The target was a site-specific integrase from Actinomycetes.

Target sequence: MQLFFTDQRKVWRVSQVAGLSQAELSALFTRRLVPSGTPILLDEAMRPVEPVSSWFRSLALERKDAKTMRSYAYSVLMLLHFLLARERDLQSVTETDLREFRLWRQDEAEEVVGDAAWDRDWAAIESLTGI

Starting minibinder sequence: MKFIKVSKEELKKMLKVLIKYSNLLVYLIFDKKNNGFILRLESTKTGKVIVFFISLDGSKFKVYDKDGEVYFENAEELKEYLKK

In silico complex, binder last:
């Protein structure tokens, strides 16, 4: 899995690659570009990872700021790595899984986090899962 | 990842097909690892998602939907695909 973030400033480079006129560039992108810093998670086959990708779209449409979306995206990516290593998927995640993730995140991970960083992780996880 | 070679002229035609469709959200990403751009297109009407990859030199092109890799030889095939 790989996490990407959108960047509206790259529009001019697409025009250069494809040889689009300014009118064509405007018609393709104006009022269609999502905000810069919007996260996208793709698998190794370039498919959107669900349900996470739909949730990122919701965050962008709610106009969450880019710093918050980036933080949420990395928190959820860490959760996905934790679950994958244990052969669990996000759609069947339980409260017990999340308590185990907290213990791992705060005590066992290579880069452990304190309570403030955990509170940010939890905000993202609650937003995604509703638990 | 396997790429399809396209001419710059055919790539331009494919992108021009997209201009005629309303109700699209566009996610623009620079993929530094693969030296190209990812365009994630989402219909606000149907929720359908299509992912394009375009190399920086314009010679490599790929299309994916939720079921995997989709192949188009030319812009007319892309146009027919989008009518679905």
């Amino acid at each position: 899995m790989q996490l990407f973030f959108t960047d509206q400033r790259k529009v001019w480079r697409v025009s250069q690659v494809a040889g689009l006129s300014q009118a064509e560039l405007s018609a393709l992108f104006t009022r269609r570009l999502v905000p810069s810093g919007t996260p996208i998670l793709l698998d190794e086959a370039m498919r959107p990872v669900e349900p996470v990708s739909s949730w990122f779209r919701s965050l962008a449409l709610e106009r969450k700021d880019a710093k918050t979306m980036r933080s949420y995206a990395y928190s959820v990516l860490m959760l996905l790595h934790f679950l994958l290593a244990r052969e669990r998927d996000l759609q069947s995640v339980t409260e017990t899984d999340l308590r185990e993730f907290r213990l791992w995140r705060q005590d066992e991970a290579e880069e452990v986090v304190g309570d403030a960083a955990w509170d940010r992780d939890w905000a993202a996880i609650e937003s995604l899962t509703g638990i | 990842m396997k790429f399809i070679k396209v001419s710059k002229e055919e790539l331009k035609k494919m992108l021009k097909v997209l201009i005629k469709y309303s109700n699209l959200l566009v996610y623009l990403i620079f993929d530094k690892k693969n030296n190209g751009f990812i365009l994630r297109l989402e219909s606000t009407k149907t929720g359908k998602v299509i992912v394009f990859f375009i190399s920086l030199d314009g010679s490599k092109f790929k299309v994916y939907d939720k079921d995997g890799e989709v192949y188009f030889e030319n812009a007319e095939e892309l146009k027919e695909y989008l009518k679905k």

All structures and binding effects described here were predicted by computation, and none was measured in an experiment.

Trial 1 made the swaps K33H/L56W in the starting binder, and the predicted call was that binding stayed flat. In one binder loop, Lys33 had grazed the target's Gln2, whereas His33 found no steady partner. In another, Leu56 had brushed the target's Val17, and the larger Trp56 lay against its Arg13. Contacts elsewhere were both gained and lost. The parent sequence, meaning the best design so far and the basis of each trial, kept neither swap.

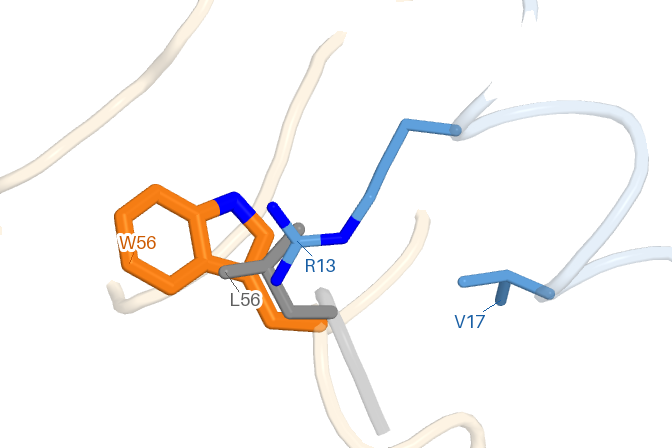
L56W is shown near the target's Arg13 and Val17, with the old side chain gray, the new one orange and target residues blue. Each close-up shows one of several predicted models, with close polar atoms joined by dashes; a bond that most other predictions lack is treated as absent in the text.

In trial 2, V26L was expected to leave binding as it was. On the binder's first strand, Leu26 traded valine's contact with the target's Leu33 for one with its Leu28, still touching Phe29 and Arg32. The backbone hydrogen bonds to the target's Arg32 and Val34 survived, which may explain the tolerance. Valine stayed.

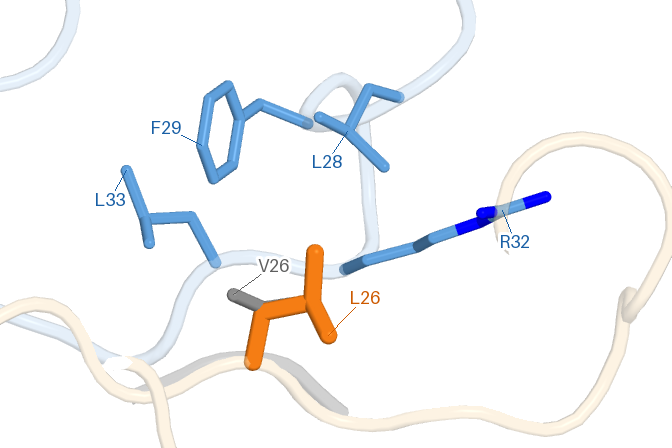
V26L is shown with the target's Leu28, Phe29, Arg32 and Leu33.

In this binder, I29Y, the swap of trial 3, did not alter predicted binding. Ile29, also on the first strand, had rested against the target's Phe4, Thr6 and Ile40, and tyrosine held on to Phe4 and Ile40. The aromatic ring reached no new partner and was not adopted.

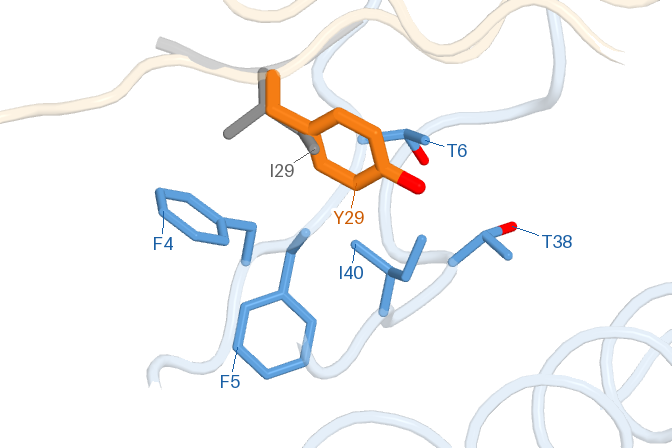
I29Y is shown with the target's Phe4, Phe5, Thr6, Thr38 and Ile40.

For L24W in trial 4, the computed call was no change in binding. Leucine and tryptophan alike only skimmed the target's Arg32 from this first-strand position, so the added bulk apparently had little to press against. The parent sequence stood.

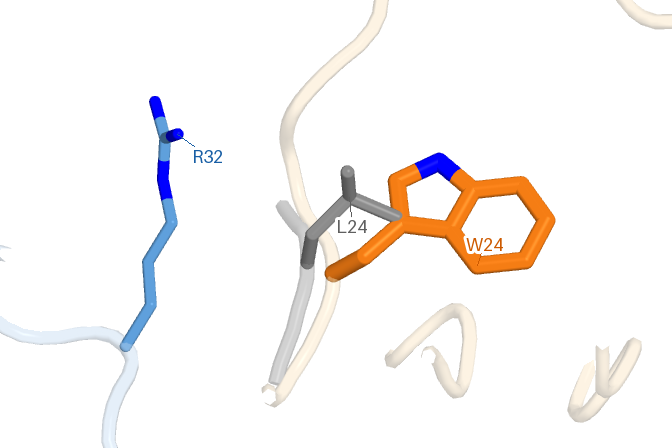
L24W is shown beside the target's Arg32.

Trial 5 introduced D31R, which was expected to leave binding about the same. Both side chains leaned on the target's Phe4 from the first strand, and neither formed a salt bridge with the target. Charge therefore seemed to matter little here, and Asp31 remained.

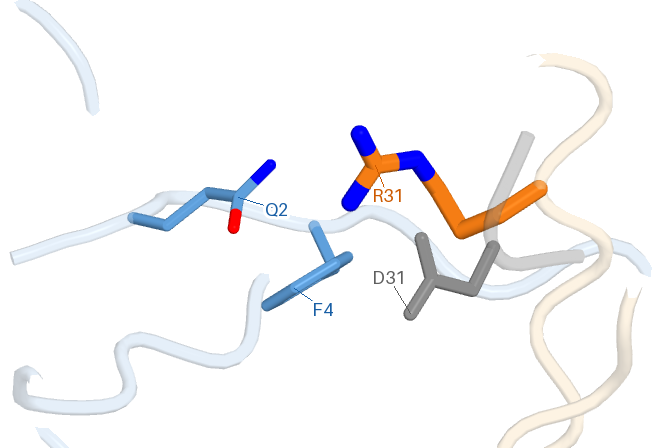
D31R is shown with the target's Gln2 and Phe4.

In trial 6, K12V did not shift modelled binding. Lys12, in the binder's first helix, had touched the target's Gly19 and hydrogen-bonded to its backbone. Valine's side chain, unable to make that bond, settled against the target's Ala18. The binder's Lys8 meanwhile gained a hydrogen bond to the backbone of the target's Val17, perhaps compensating. The swap was dropped.

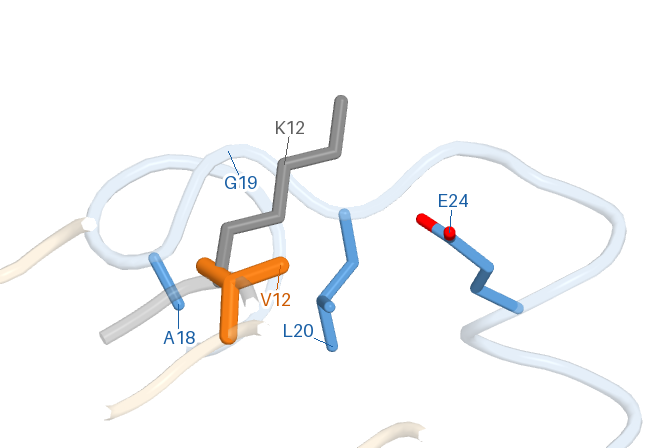
K12V is shown with the target's Ala18, Gly19, Leu20 and Glu24.

The prediction for E42A in trial 7 was that binding held level. Glu42, on the second strand, had formed a salt bridge with the target's Arg57. Alanine lost that contact, and the binder's Arg40 now lay near the like charge of Arg57. The contacts did not explain why this cost so little. The parent sequence retained Glu42.

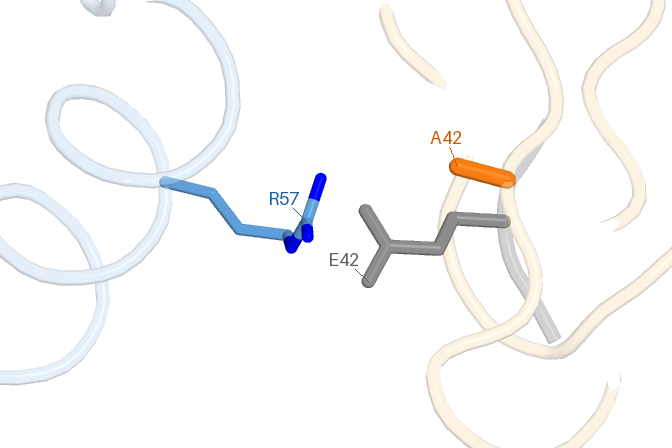
E42A is shown beside the target's Arg57.

Trial 8 combined I19L/F37M, a pair expected to leave binding unchanged. In the first helix, Leu19 kept isoleucine's contacts with the target's Ala27 and Leu28 but lost Glu24 and a backbone hydrogen bond to Arg32. On the second strand, Met37 reached the target's Val17 in place of Lys10. Both positions stayed hydrophobic, which plausibly softened the change. Neither swap was kept.

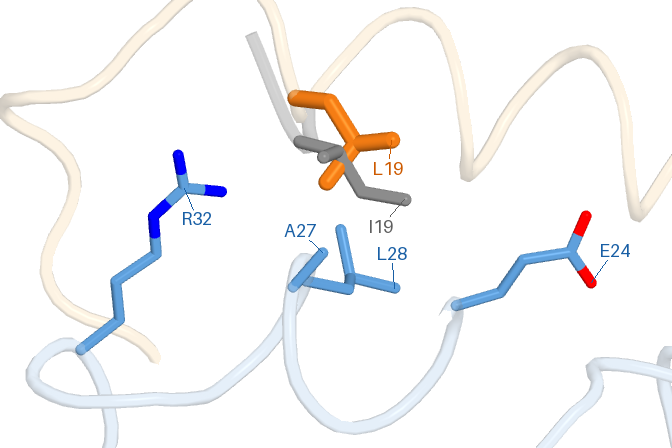
I19L is shown with the target's Glu24, Ala27, Leu28 and Arg32.

Taken alone in trial 9, F37M did not alter predicted binding. Phenylalanine had covered the target's Lys10, Arg13 and Val14, while methionine covered Arg13, Val14 and Val17. Either nonpolar side chain seemed to suit this helical surface, suggesting that the previous pair had not hidden large opposing effects. Phe37 stayed.

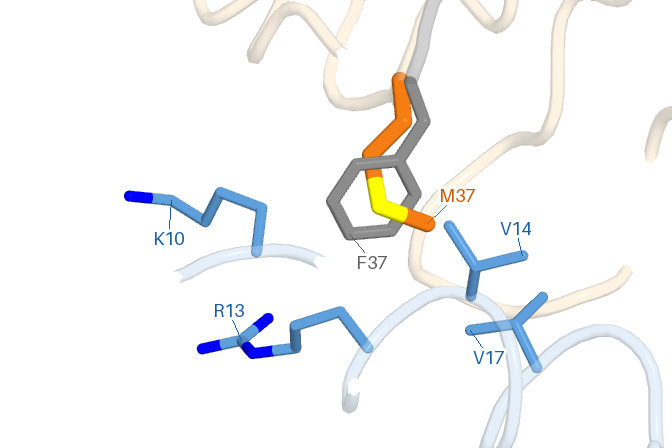
F37M is shown with the target's Lys10, Arg13, Val14 and Val17.

For L24Y/L25I in trial 10, the modelled call was flat binding. Tyr24, like leucine, hardly reached the target's Arg32. Next along the first strand, Leu25 had sat against the target's Val34, whereas the beta-branched Ile25 only brushed Arg32, Val34 and Arg57. The looser fit carried no evident penalty, and the parent sequence was unchanged.

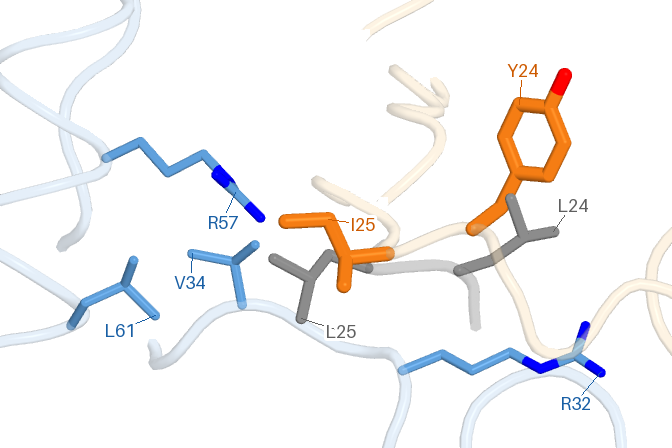
L24Y/L25I is shown with the target's Arg32, Val34, Arg57 and Leu61.

In trial 11, I29A was expected to improve binding greatly. Where isoleucine had pressed against the target's Phe4, Thr6 and Ile40, alanine only lightly touched those residues and Phe5. Elsewhere, the binder's Val51 took over from its Ile38 against the target's Leu42, and some contacts with the target's Ala45 and Met46 were lost.

Lighter contact does not itself explain a gain. One inference was that a small side chain let the first strand seat more comfortably against the target, which would also fit tyrosine having done no better than isoleucine. I29A entered the parent sequence.

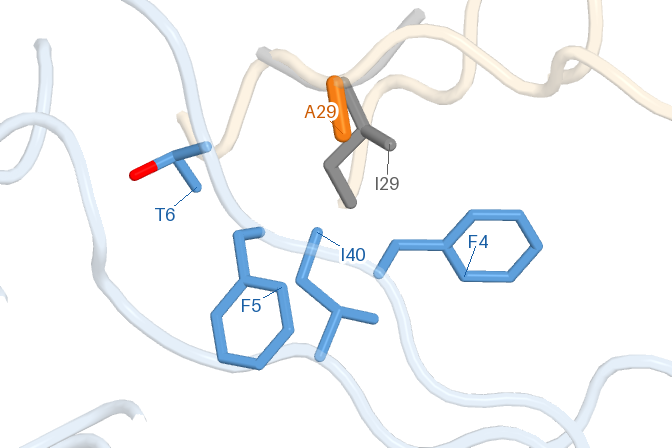
I29A is shown with the target's Phe4, Phe5, Thr6 and Ile40.

In trial 12, L25K/L56I did not change computed binding. Leu25 by now lay against the target's Val34 and Arg57, while lysine made only glancing contact with its Arg31, Arg32 and Val34. At loop position 56, isoleucine was as loosely engaged with the target's Arg13 and Val17 as leucine had been. Both swaps were set aside.

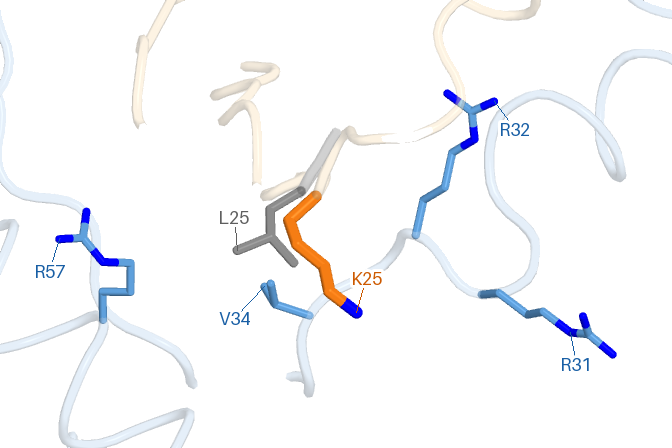
L25K is shown with the target's Arg31, Arg32, Val34 and Arg57.

The predicted call for R40P in trial 13 was that binding stayed level. Proline preserved arginine's contact with the target's Ile40, suggesting that this second-strand position did not need a positive charge. Proline often disrupts strands because it lacks a backbone amide hydrogen, but no net cost appeared here. The binder kept Arg40.

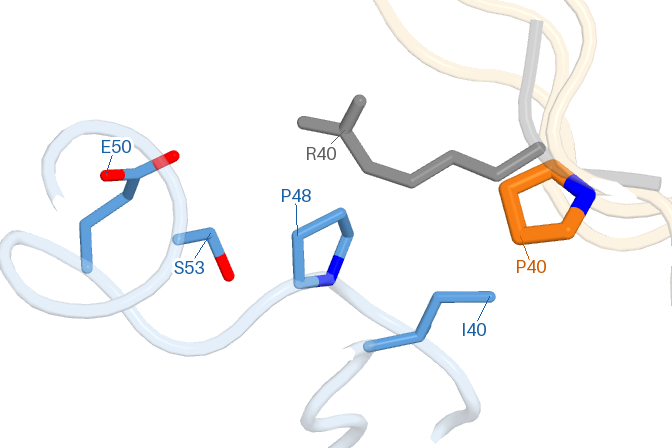
R40P is shown with the target's Ile40, Pro48, Glu50 and Ser53.

Trial 14 brought A29W/G68W, which was expected to weaken binding. Trp29 restored close contact with the target's Phe4 and Ile40. In a binder loop, Gly68 had grazed the target's Arg47, and Trp68 lay on its Met46. Among other shifts, the binder's Phe30 and Arg40 lost the target's Lys10 and Ile40, respectively. Renewed crowding at position 29 would fit the earlier trials, but neither tryptophan was tested alone. The pair was rejected.

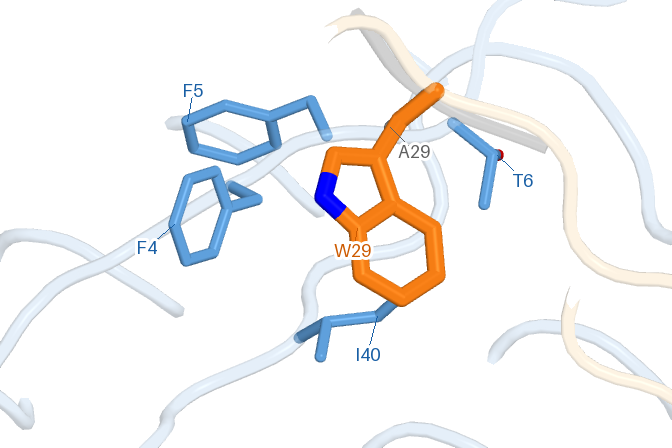
A29W is shown with the target's Phe4, Phe5, Thr6 and Ile40.

In trial 15, L56E/G68P boosted predicted binding. Leu56 had scarcely met the target's Arg13 and Val17, whereas glutamate formed a salt bridge with Arg13. Pro68, like glycine, only skimmed the target's Arg47, though it may have stiffened its loop. Charge pairing was a plausible cause, since pairs containing Trp56 or Ile56 had brought no gain, but the credit could not be assigned to either swap. Both joined the parent sequence.

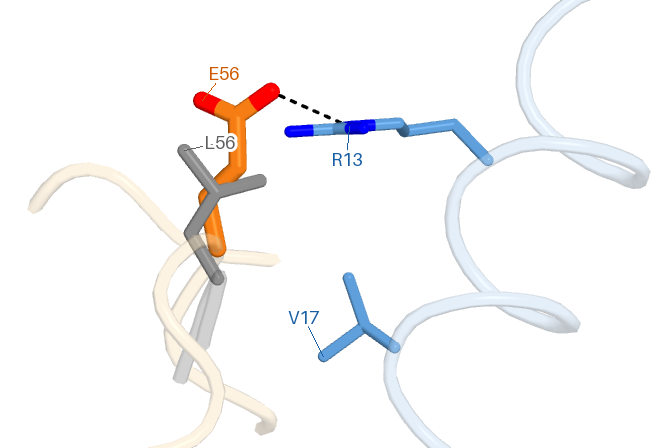
L56E is shown with the target's Arg13 and Val17.

For D65P in trial 16, the computed call was that binding went up. On the fourth strand, aspartate and proline alike barely reached the target's Arg47, so direct contact did not explain the result. Farther away, the binder's Lys8, Leu28 and Arg40 gained contacts with the target's Ala18, Phe29 and Pro48, respectively. Proline's restricted backbone may have adjusted how the binder sat. The swap was carried forward.

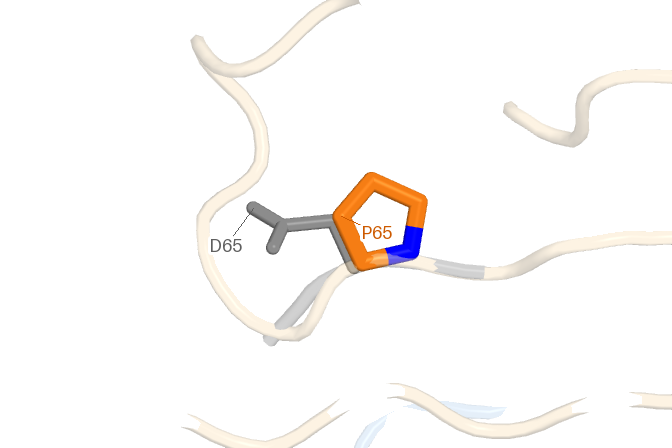
D65P is shown with no target residue close enough to be drawn.

In trial 17, V26I/V49I was expected to leave binding as it stood. Ile26 kept valine's contacts and backbone hydrogen bonds and added the target's Leu28. On the third strand, Ile49 met the target's Pro48 just as valine had. The contacts gained in the previous trial disappeared, possibly offsetting the addition. Neither swap was retained.

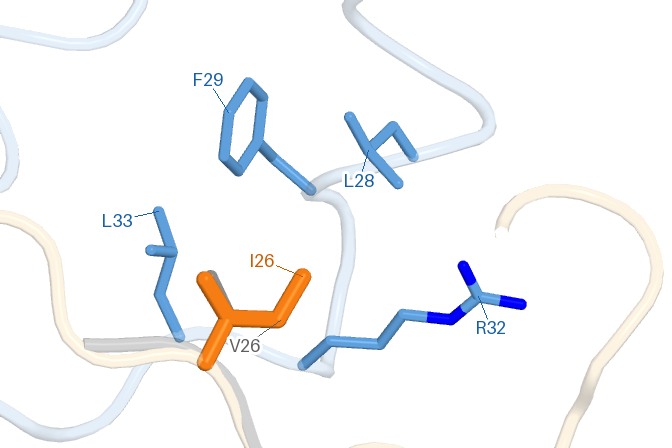
V26I is shown with the target's Leu28, Phe29, Arg32 and Leu33.

On its own in trial 18, V26I did not alter modelled binding. Isoleucine again reached the target's Leu28, while the binder's own Leu28 lost the target's Phe29. Valine, leucine and isoleucine had now all supported the same backbone pairing, and the extra carbon seemed to add nothing overall. Val26 remained.

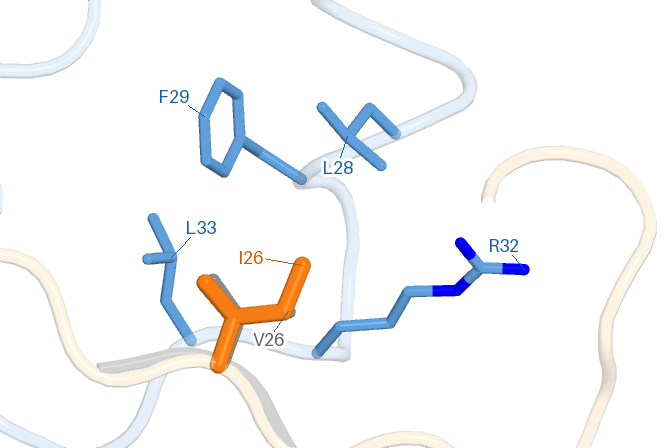
V26I is shown among the target's Leu28, Phe29, Arg32 and Leu33.

The prediction for K8F/P68D in trial 19 was flat binding. In the first helix, Lys8 had touched the target's Ala18, and Phe8 covered both Ala18 and Gly19, while the binder's Lys12 lost its contact and hydrogen bond with Gly19. Pro68 had come to rest against the target's Arg47, and aspartate replaced that contact with a salt bridge. Gains and losses may have cancelled, and the parent sequence stood.

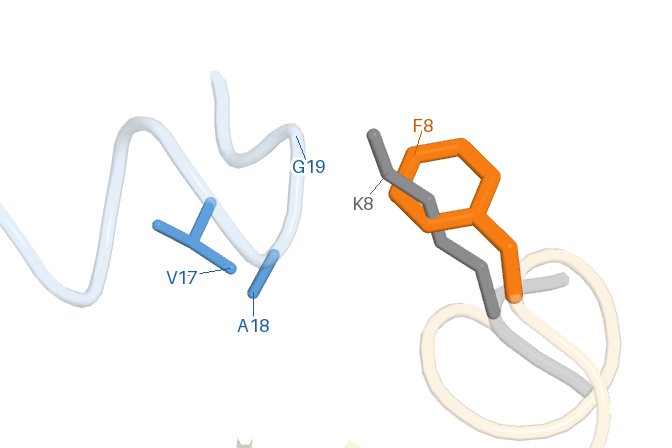
K8F is shown with the target's Val17, Ala18 and Gly19.

The best design overall carried I29A/L56E/D65P/G68P. It was predicted to bind far better than the starting binder, and its interface was modelled with confidence.

Final sequence: MKFIKVSKEELKKMLKVLIKYSNLLVYLAFDKKNNGFILRLESTKTGKVIVFFISEDGSKFKVYPKDPEVYFENAEELKEYLKK

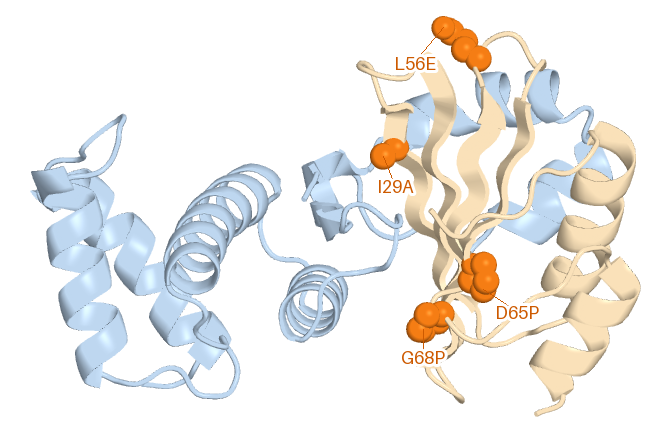
The whole final complex is shown with the target pale blue, the binder pale orange and the side chains that differ from the start as orange spheres.

The predictions favored a binder anchored by its first strand, with backbone hydrogen bonds from Val26 to the target's Arg32 and Val34 and from Leu28 to the target's Asp7. Hydrophobic and aromatic side chains surrounded this pairing: the binder's Tyr27 lay on the target's Thr6, Val34, Thr38 and Ile40, its Val26, Leu28 and Leu39 on Phe29, and its Phe37 and Ile54 around Val14. From the first helix, Leu15 met the target's Leu20, and Ile19 its Ala27 and Leu28. The binder's Lys16 and Glu42 paired with the target's Glu24 and Arg57, although the latter bridge appeared dispensable.

The clearest predicted preference was for a small side chain, alanine, at binder position 29, facing the target's Phe4, Thr6 and Ile40. The predictions also favored proline at 65 and the combination of proline at 68 with glutamate at 56, whose link to the target's Arg13 was a backbone hydrogen bond in the final model. They argued against bulk at 29, including tryptophans at 29 and 68 together, and gave no reward for larger side chains at 24 or 26.